Minibinder designs against ribosomal protein uS15

The target was the bacterial small ribosomal subunit protein uS15, or possibly one domain of it.

Target sequence: MLKKEEKEQIIKLAQMHEKDTGSSGVQFLLLTAKINSLEDHVKKHKKDKQTQRTLLKLYAKRRKLRKYLIENYPEIYTKIRELL

Starting binder sequence: PSAALEREYHEALRLRAYLQYLLDNGIIKSKSNPYYVSKARYVRRVLRRFARAVDADEERQAEARQ

The two are predicted to dock like this:
Amino acid sequence: MLKKEEKEQIIKLAQMHEKDTGSSGVQFLLLTAKINSLEDHVKKHKKDKQTQRTLLKLYAKRRKLRKYLIENYPEIYTKIRELL
Amino acid sequence: PSAALEREYHEALRLRAYLQYLLDNGIIKSKSNPYYVSKARYVRRVLRRFARAVDADEERQAEARQ
Repeated sequence: MLKKEEKEQIIKLAQMHEKDTGSSGVQFLLLTAKINSLEDHVKKHKKDKQTQRTLLKLYAKRRKLRKYLIENYPEIYTKIRELL
Repeated sequence: PSAALEREYHEALRLRAYLQYLLDNGIIKSKSNPYYVSKARYVRRVLRRFARAVDADEERQAEARQ
């Protein structure tokens, strides 16, 4: 789960960049937080196949978004790497 | 990504910033300038190679998690 303070940092990062680029960076960070949360859940509940399928979909979405950020907004991606 | 590709990626980012500096300060007139076209194409190739390398690293990490 993403804490309020982490959301505020993400919002500030988006405000430092163009609206669409900031939105893509924010989406990447929120997606990463959701993935981490579901990974922890799956470790505790290994029979929850619905969550496992959801996690696979989120991995694919994040890979597409990461490629988009690297190719089109590499400066934003580099700052995201430092944060994570 | 390999250390060499990481260095090339960061060099490409510096070149990208330099190209913008040339435009902003009127040193080159437009993005049609042959130097700009050549270097922007190079930067794009590096960014694509880096994205593929990051994707490959992610795939290996996903396999290790299972």

Nothing was measured in the lab: every structure and every effect described here was a computational prediction.

Design 1. With p.Ala51Ile, the binder ranked lower than the starting design, and the mutation was dropped. Ala51, in the binder's second helix, had rested against target Ile70. Isoleucine offered more hydrophobic surface, but the mutant could not be placed reliably on the target, so the contacts left the loss unexplained.

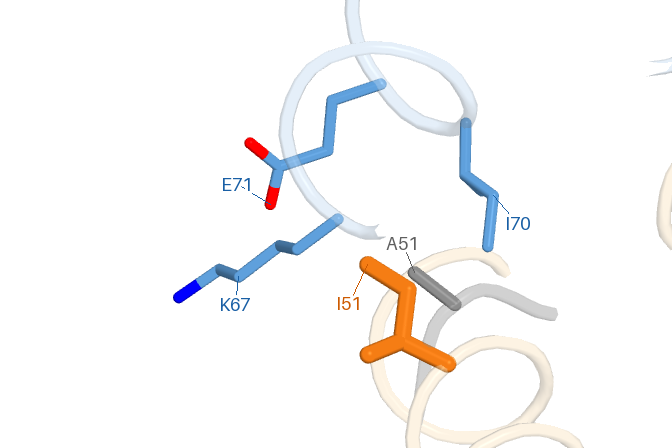
The p.Ala51Ile site, with the old side chain in gray, the new one in orange, and target Lys67, Ile70 and Glu71 in blue. Throughout, dashed lines are the polar contacts of just the one model drawn; the description keeps to bonds found in a majority of the models.

Design 2. The combination p.Leu47Phe/p.Glu59Ser/p.Arg65Lys was predicted to bind worse than the starting design and was not kept. In the binder's second helix, Leu47 had touched target Pro74, and Glu59 had formed a salt bridge with target Arg63. Binder Arg65 had paired with target Glu39 and leaned on Tyr59, though close to the like charge of Arg62. The new binding geometry was uncertain, and no single mutation could be blamed.

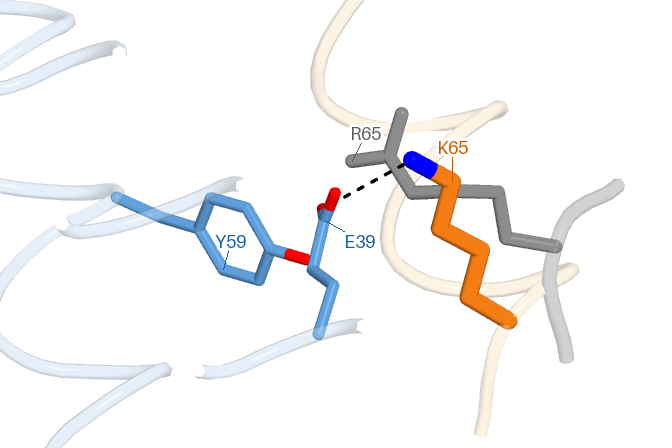
The p.Arg65Lys site with target Glu39 and Tyr59.

Design 3. For p.Asn33Asp the predicted effect was positive, making this the best design so far. Binder residue 33 lay in a loop and had no lasting contact with the target as either asparagine or aspartate. The mutation added a negative charge with little change in shape, but no direct interaction accounted for the gain.

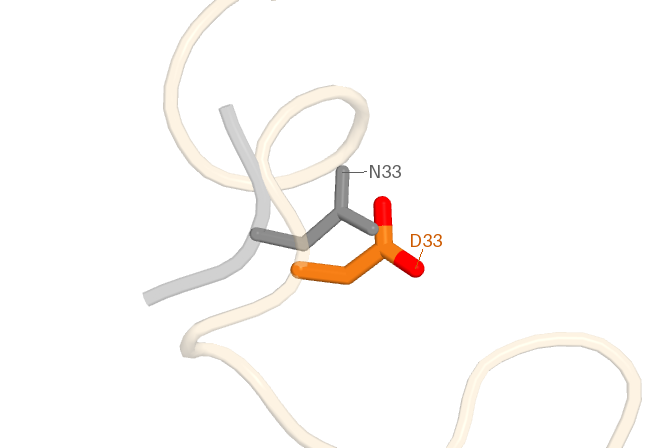
The p.Asn33Asp site, with no target residue near enough to be drawn.

Design 4. Adding p.Arg16Tyr/p.Val54Leu/p.Ala64Arg gave a binder that ranked far lower than design 3, and it was set aside. Arg16, in the binder's first helix, had lain against target Pro74 and paired with Glu75. Binder Val54 had touched target Arg66 and Ile70, while Ala64 had no regular partner. No dependable complex emerged. Tyrosine's lack of a positive charge was one possible cause, but the mutations were not separated here.

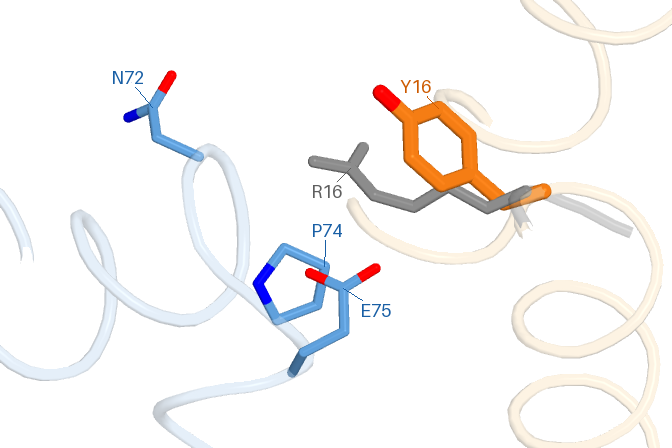
The p.Arg16Tyr mutation laid onto the earlier design's pose, with target Asn72, Pro74 and Glu75.

Design 5. On its own, p.Val54Leu was predicted to bind more tightly than design 3 and was carried forward. Valine had touched target Arg66 and Ile70; the longer leucine kept Arg66 and reached Tyr77 in place of Ile70, probably filling that patch better. Elsewhere, binder Leu47 gained contact with target Ile70, and binder Arg48 and Asp55 formed salt bridges with target Glu71 and Arg66, respectively. Binder Tyr9 stopped resting against target Pro74. The result suggested that the loss in design 4 came from its other mutations or from the combination.

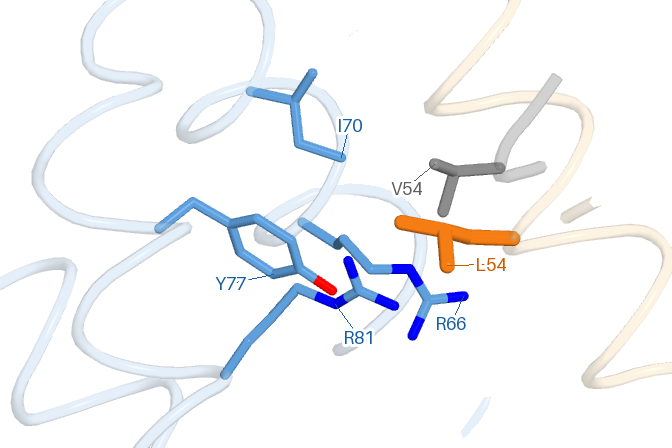
The p.Val54Leu site with target Arg66, Ile70, Tyr77 and Arg81.

Design 6. The predicted effect of p.Leu47Thr was strongly negative, so design 5 remained the best design so far. Binder Leu47 had nestled against target Ile70, Glu71 and Pro74. With threonine, the binder had no well-defined position on the target. A shorter, more polar side chain probably covered this patch poorly, and threonine's lower preference for helices may have added to the cost.

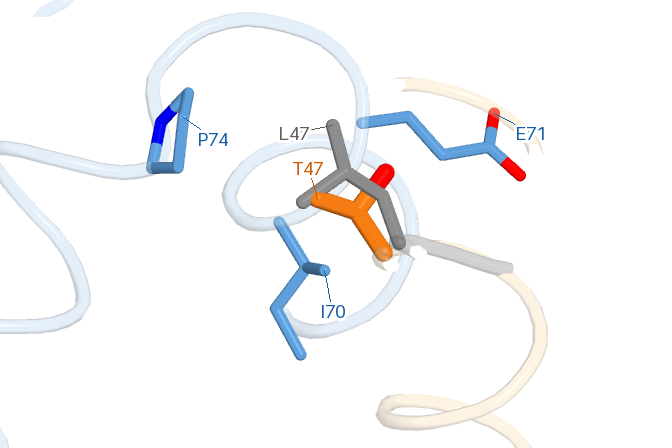
The p.Leu47Thr site with target Ile70, Glu71 and Pro74.

Design 7. The mutant p.Arg48Gly/p.Glu58Gln/p.Arg65Gln was predicted to bind far more weakly than design 5 and was discarded. Binder Arg48 had paired with target Glu71, and binder Glu58 with target Arg62, Arg63 and Arg66. Binder Arg65 had made a salt bridge to target Glu39 and a hydrogen bond to Tyr59. The new complex was too uncertain to interpret. Each mutation removed a charge that had matched the target, a plausible shared cause, and glycine may also have loosened the helix.

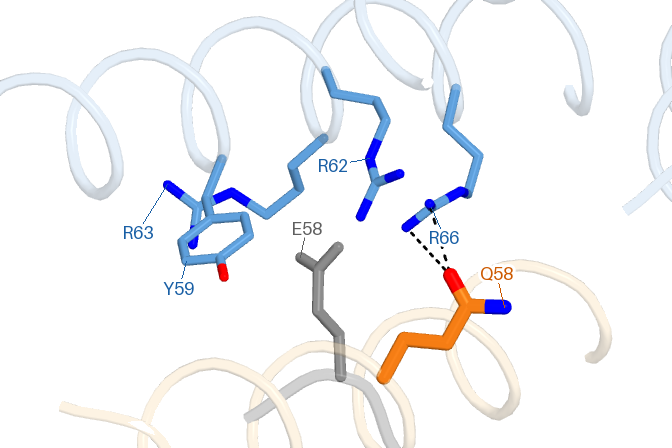
The p.Glu58Gln site with target Tyr59, Arg62, Arg63 and Arg66.

Design 8. With p.Arg16Phe/p.Leu47Met/p.Glu58Ala, the binder ranked far lower, leaving design 5 in place. Binder Arg16 had hydrogen-bonded to the backbone of target Asn72, besides touching Pro74 and pairing with Glu75. Binder Leu47 had covered the patch around target Ile70, and Glu58 had faced the target's arginine cluster. No trustworthy placement was found. Phenylalanine and alanine lacked the chemistry for the old polar contacts, which may have mattered, though each mutation's share was unknown.

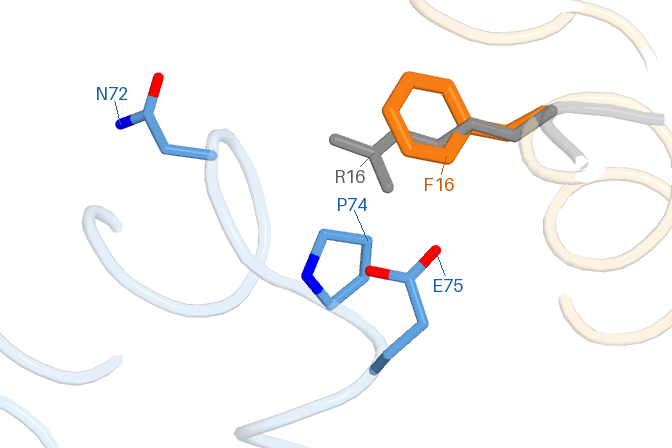
The p.Arg16Phe mutation laid onto the earlier design's pose, with target Asn72, Pro74 and Glu75.

Design 9. The single mutant p.Glu6Ala was predicted to bind much worse than design 5 and was not kept. Glu6, early in the binder's first helix, had formed a salt bridge with target Arg81. With alanine there, the binder took up no clear position. Since alanine generally suits helices, the missing carboxylate seemed a likelier cause than damage to the fold.

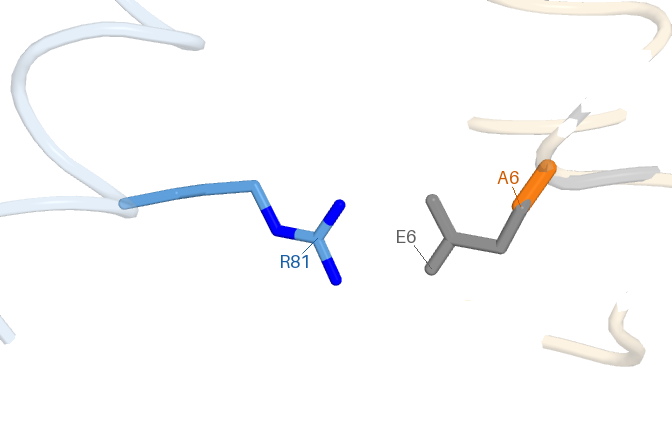
The p.Glu6Ala mutation laid onto the earlier design's pose, with target Arg81.

Design 10. For p.Arg16Ala/p.Leu47Phe/p.Asp55Tyr the predicted effect was strongly negative, and design 5 was retained. Binder Arg16 had engaged target Asn72, Pro74 and Glu75, with binder Leu47 also meeting Pro74. Binder Asp55 had lain against target Arg63 and paired with Arg66. The mutant's interface could not be modelled reliably. Lost charge pairing and added aromatic bulk were both possible causes.

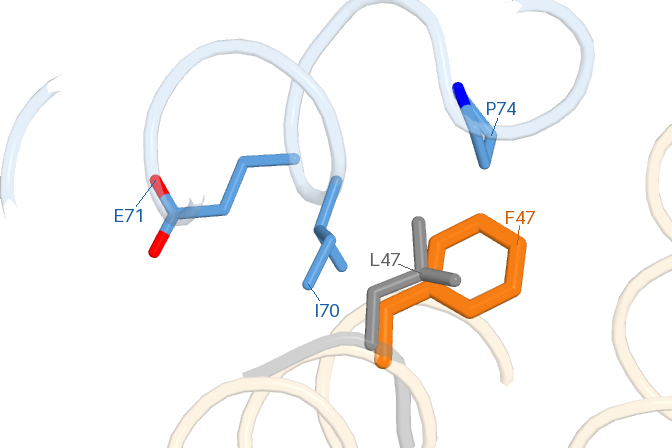
The p.Leu47Phe mutation laid onto the earlier design's pose, with target Ile70, Glu71 and Pro74.

Design 11. The combination p.Tyr9Thr/p.Ala51Trp/p.Asp55Glu ranked far lower than design 5 and was dropped. Binder Tyr9 had hydrogen-bonded to target Thr78 and the backbone of Pro74, while binder Ala51 had touched target Ile70 and binder Asp55 had paired with target Arg66. No convincing arrangement replaced these contacts. Threonine may have been too short, tryptophan too bulky, or glutamate too long despite keeping the charge.

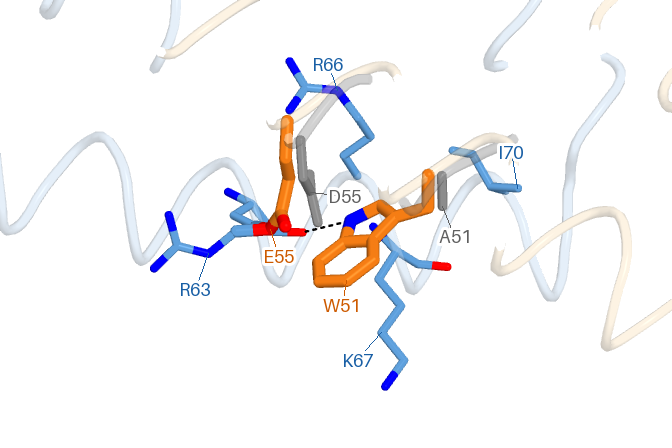
The p.Ala51Trp/p.Asp55Glu sites with target Arg63, Arg66, Lys67 and Ile70.

Design 12. The mutant p.Ala51Ile/p.Glu63Arg/p.Arg65Leu was predicted to bind better than design 5 and became the best design so far. Where alanine had touched only target Ile70, binder Ile51 also reached Lys67 and Glu71. Binder Leu65 gave up arginine's salt bridge to target Glu39 and hydrogen bond to Tyr59, and instead lay against Glu39 and Lys43. Binder residue 63 had no persistent contact before or after. Binder Glu58 and Ala62 settled against target Tyr59, while binder Tyr9 lost its hydrogen bond to the target's Pro74 backbone and binder Leu47 lost touch with target Glu71 and Pro74. Broader packing along the second helix may have outweighed the losses, but no mutation could be credited alone. Since p.Ala51Ile had ranked lower in design 1, its effect either depended on the surrounding sequence or was offset here.

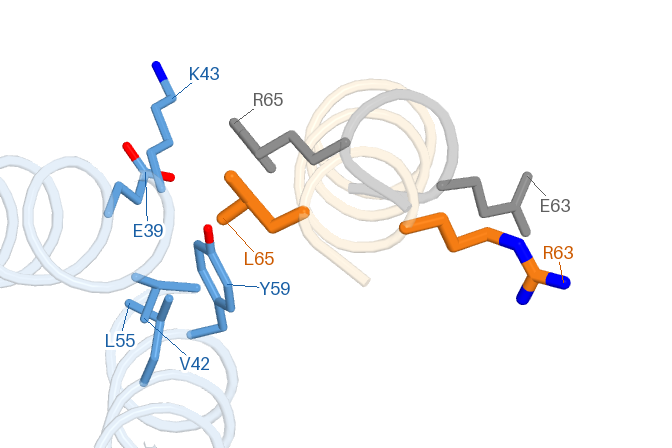
The p.Glu63Arg/p.Arg65Leu sites with target Glu39, Val42, Lys43, Leu55 and Tyr59.

Design 13. With p.Glu6Ile/p.Leu13Lys/p.Gln61Glu, the binder was predicted to bind far more weakly than design 12 and was set aside. Binder Glu6 had paired with target Arg81, binder Leu13 had touched target Pro74, and binder Gln61 had hydrogen-bonded to target Glu39. The new placement was unclear, but each mutation had a plausible cost: a lost salt bridge, a charge against a nonpolar ring, or one acid facing another.

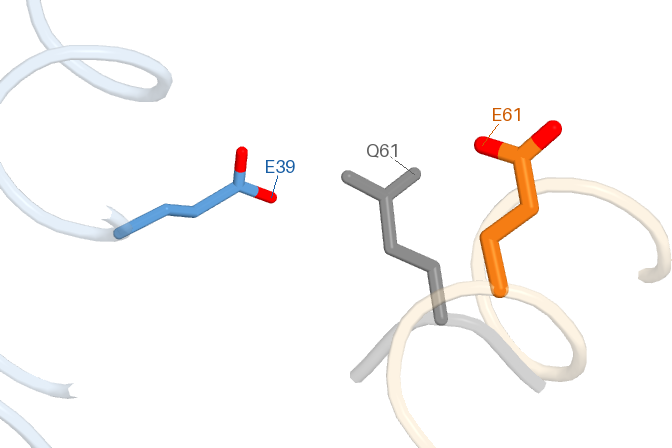
The p.Gln61Glu mutation laid onto the earlier design's pose, with target Glu39.

Design 14. The single mutant p.Asp55Phe ranked far lower, so design 12 stayed the best design so far. Binder Asp55 had rested against target Arg63 and formed a salt bridge with Arg66. Phenylalanine yielded no reliable complex. A large, uncharged ring was probably a poor substitute for a small acid on this positively charged surface.

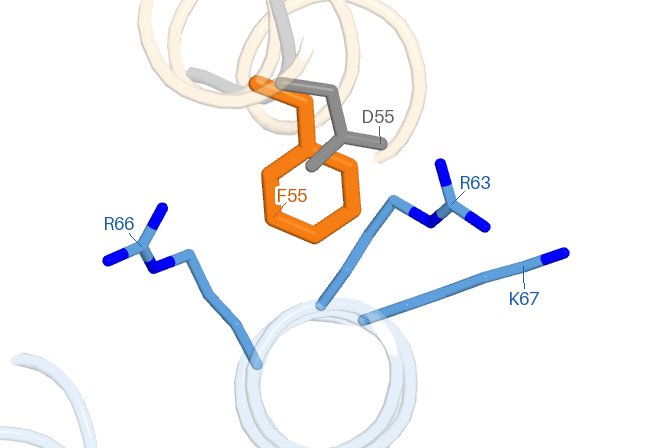
The p.Asp55Phe site with target Arg63, Arg66 and Lys67.

Design 15. The predicted effect of p.Glu6Leu/p.Glu58Arg/p.Leu65Gln was strongly negative relative to design 12, and none was kept. Binder Glu58 had touched target Tyr59 and paired with Arg62, Arg63 and Arg66, so an arginine there was likely to be repelled. The other mutations removed the acid facing target Arg81 and the leucine lying on target Glu39 and Lys43. The bound geometry was unresolved, and the charge reversal could not be singled out, especially as losing binder Glu6 alone had been costly in design 9.

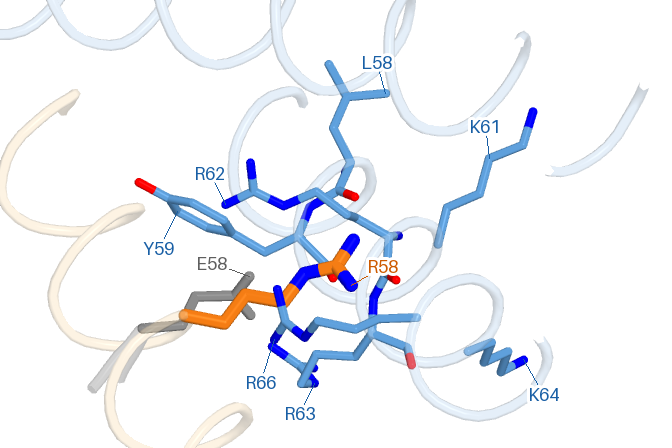
The p.Glu58Arg mutation laid onto the earlier design's pose, with target residues including Tyr59, Arg62, Arg63 and Arg66.

Design 16. The combination p.Arg48Lys/p.Asp55His/p.Leu65Phe was predicted to bind much worse than design 12 and was discarded. Binder Arg48 had only grazed target Glu71, and lysine found no lasting partner. Binder His55 stayed against target Arg63 but lacked the salt bridge to Arg66. Binder Phe65 kept target Glu39 and Lys43 and also reached target Val42 and Leu55. Farther away, binder Arg16 moved its hydrogen bond from the backbone of target Asn72 to that of Glu71 and lost its pairing with Glu75, while binder Leu47 left target Ile70. The wider contact of phenylalanine apparently did not make up for the lost interactions.

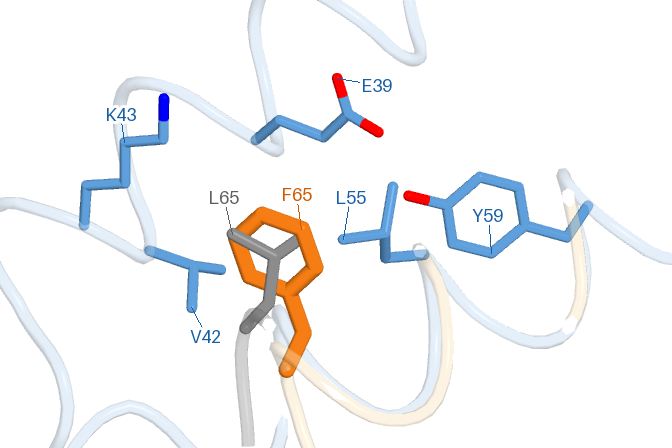
The p.Leu65Phe site with target Glu39, Val42, Lys43, Leu55 and Tyr59.

Design 17. With p.Leu47Met, the binder ranked about the same as design 12, so leucine was retained. Both side chains lay against target Ile70. Methionine, nonpolar and similar in size, probably did the same job, as threonine had not. This hinted that the other mutations drove the loss in design 8, although that design had a different parent.

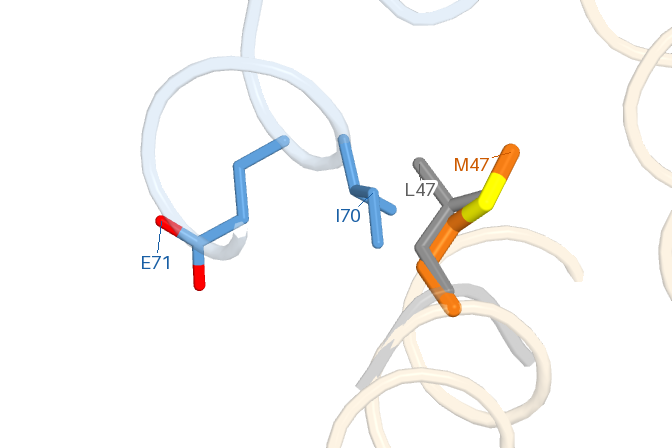
The p.Leu47Met site with target Ile70 and Glu71.

Design 18. The mutant p.Ile51Arg/p.Gln61Asn/p.Ala62Gly ranked far lower than design 12 and was not kept. Binder Ile51 had touched target Lys67, Ile70 and Glu71, binder Gln61 had hydrogen-bonded to target Glu39, and binder Ala62 had met target Tyr59. No clear binding mode was predicted. Arginine may have been repelled by target Lys67, asparagine may have fallen short of its partner, and glycine may have weakened the helix.

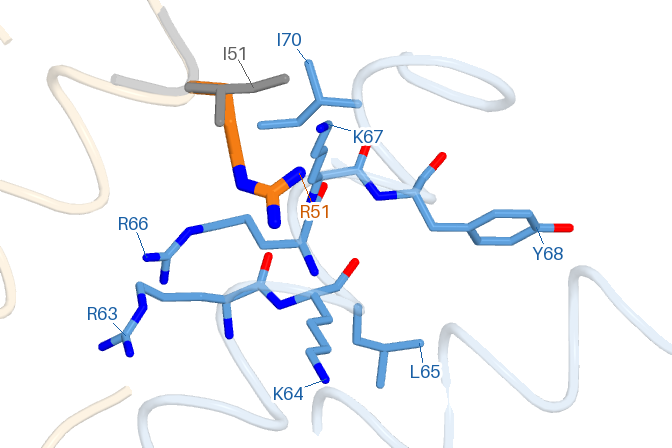
The p.Ile51Arg mutation laid onto the earlier design's pose, with target residues including Arg63, Arg66, Lys67 and Ile70.

Design 12 was the best overall, carrying p.Asn33Asp/p.Ala51Ile/p.Val54Leu/p.Glu63Arg/p.Arg65Leu. It ranked far higher than the starting design, and its interface was predicted with confidence.

Final binder sequence: PSAALEREYHEALRLRAYLQYLLDNGIIKSKSDPYYVSKARYVRRVLRRFIRALDADEERQARALQ

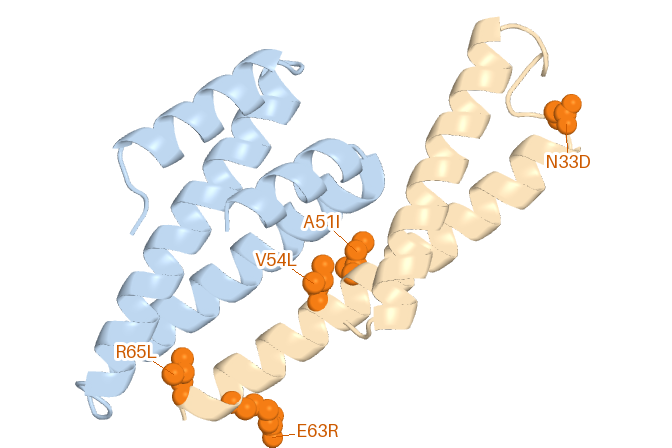
The whole final complex, with the target in pale blue, the binder in pale orange and the side chains that differ from the start as orange spheres.

The predictions favored a binder with a nonpolar center flanked by matched charges. In the center, binder Leu47, Phe50 and Ile51 gathered around target Ile70, binder Leu13 covered target Pro74, and binder Leu54 reached target Arg66 and Tyr77. Leucine was preferred to valine at binder position 54, and either leucine or methionine served at 47. Around this center, the favored binder residues were Glu6 facing target Arg81, Arg16 facing target Glu75 and the Asn72 backbone, and Asp55 and Glu58 facing the target's Arg62, Arg63 and Arg66 cluster. Single mutations supported the acids at 6 and 55, whereas the case for positions 16 and 58 rested on combinations. Binder Ile51, Arg63 and Leu65 were favored only as a set, and loop Asp33 was favored without an evident contact.

The predictions argued against removing the acid at binder position 6, putting threonine at 47, or placing an aromatic ring at 55. With less certainty, they also disfavored uncharged residues at 16, neutral or positive ones at 58, tryptophan or arginine at 51, and glycine in the second helix.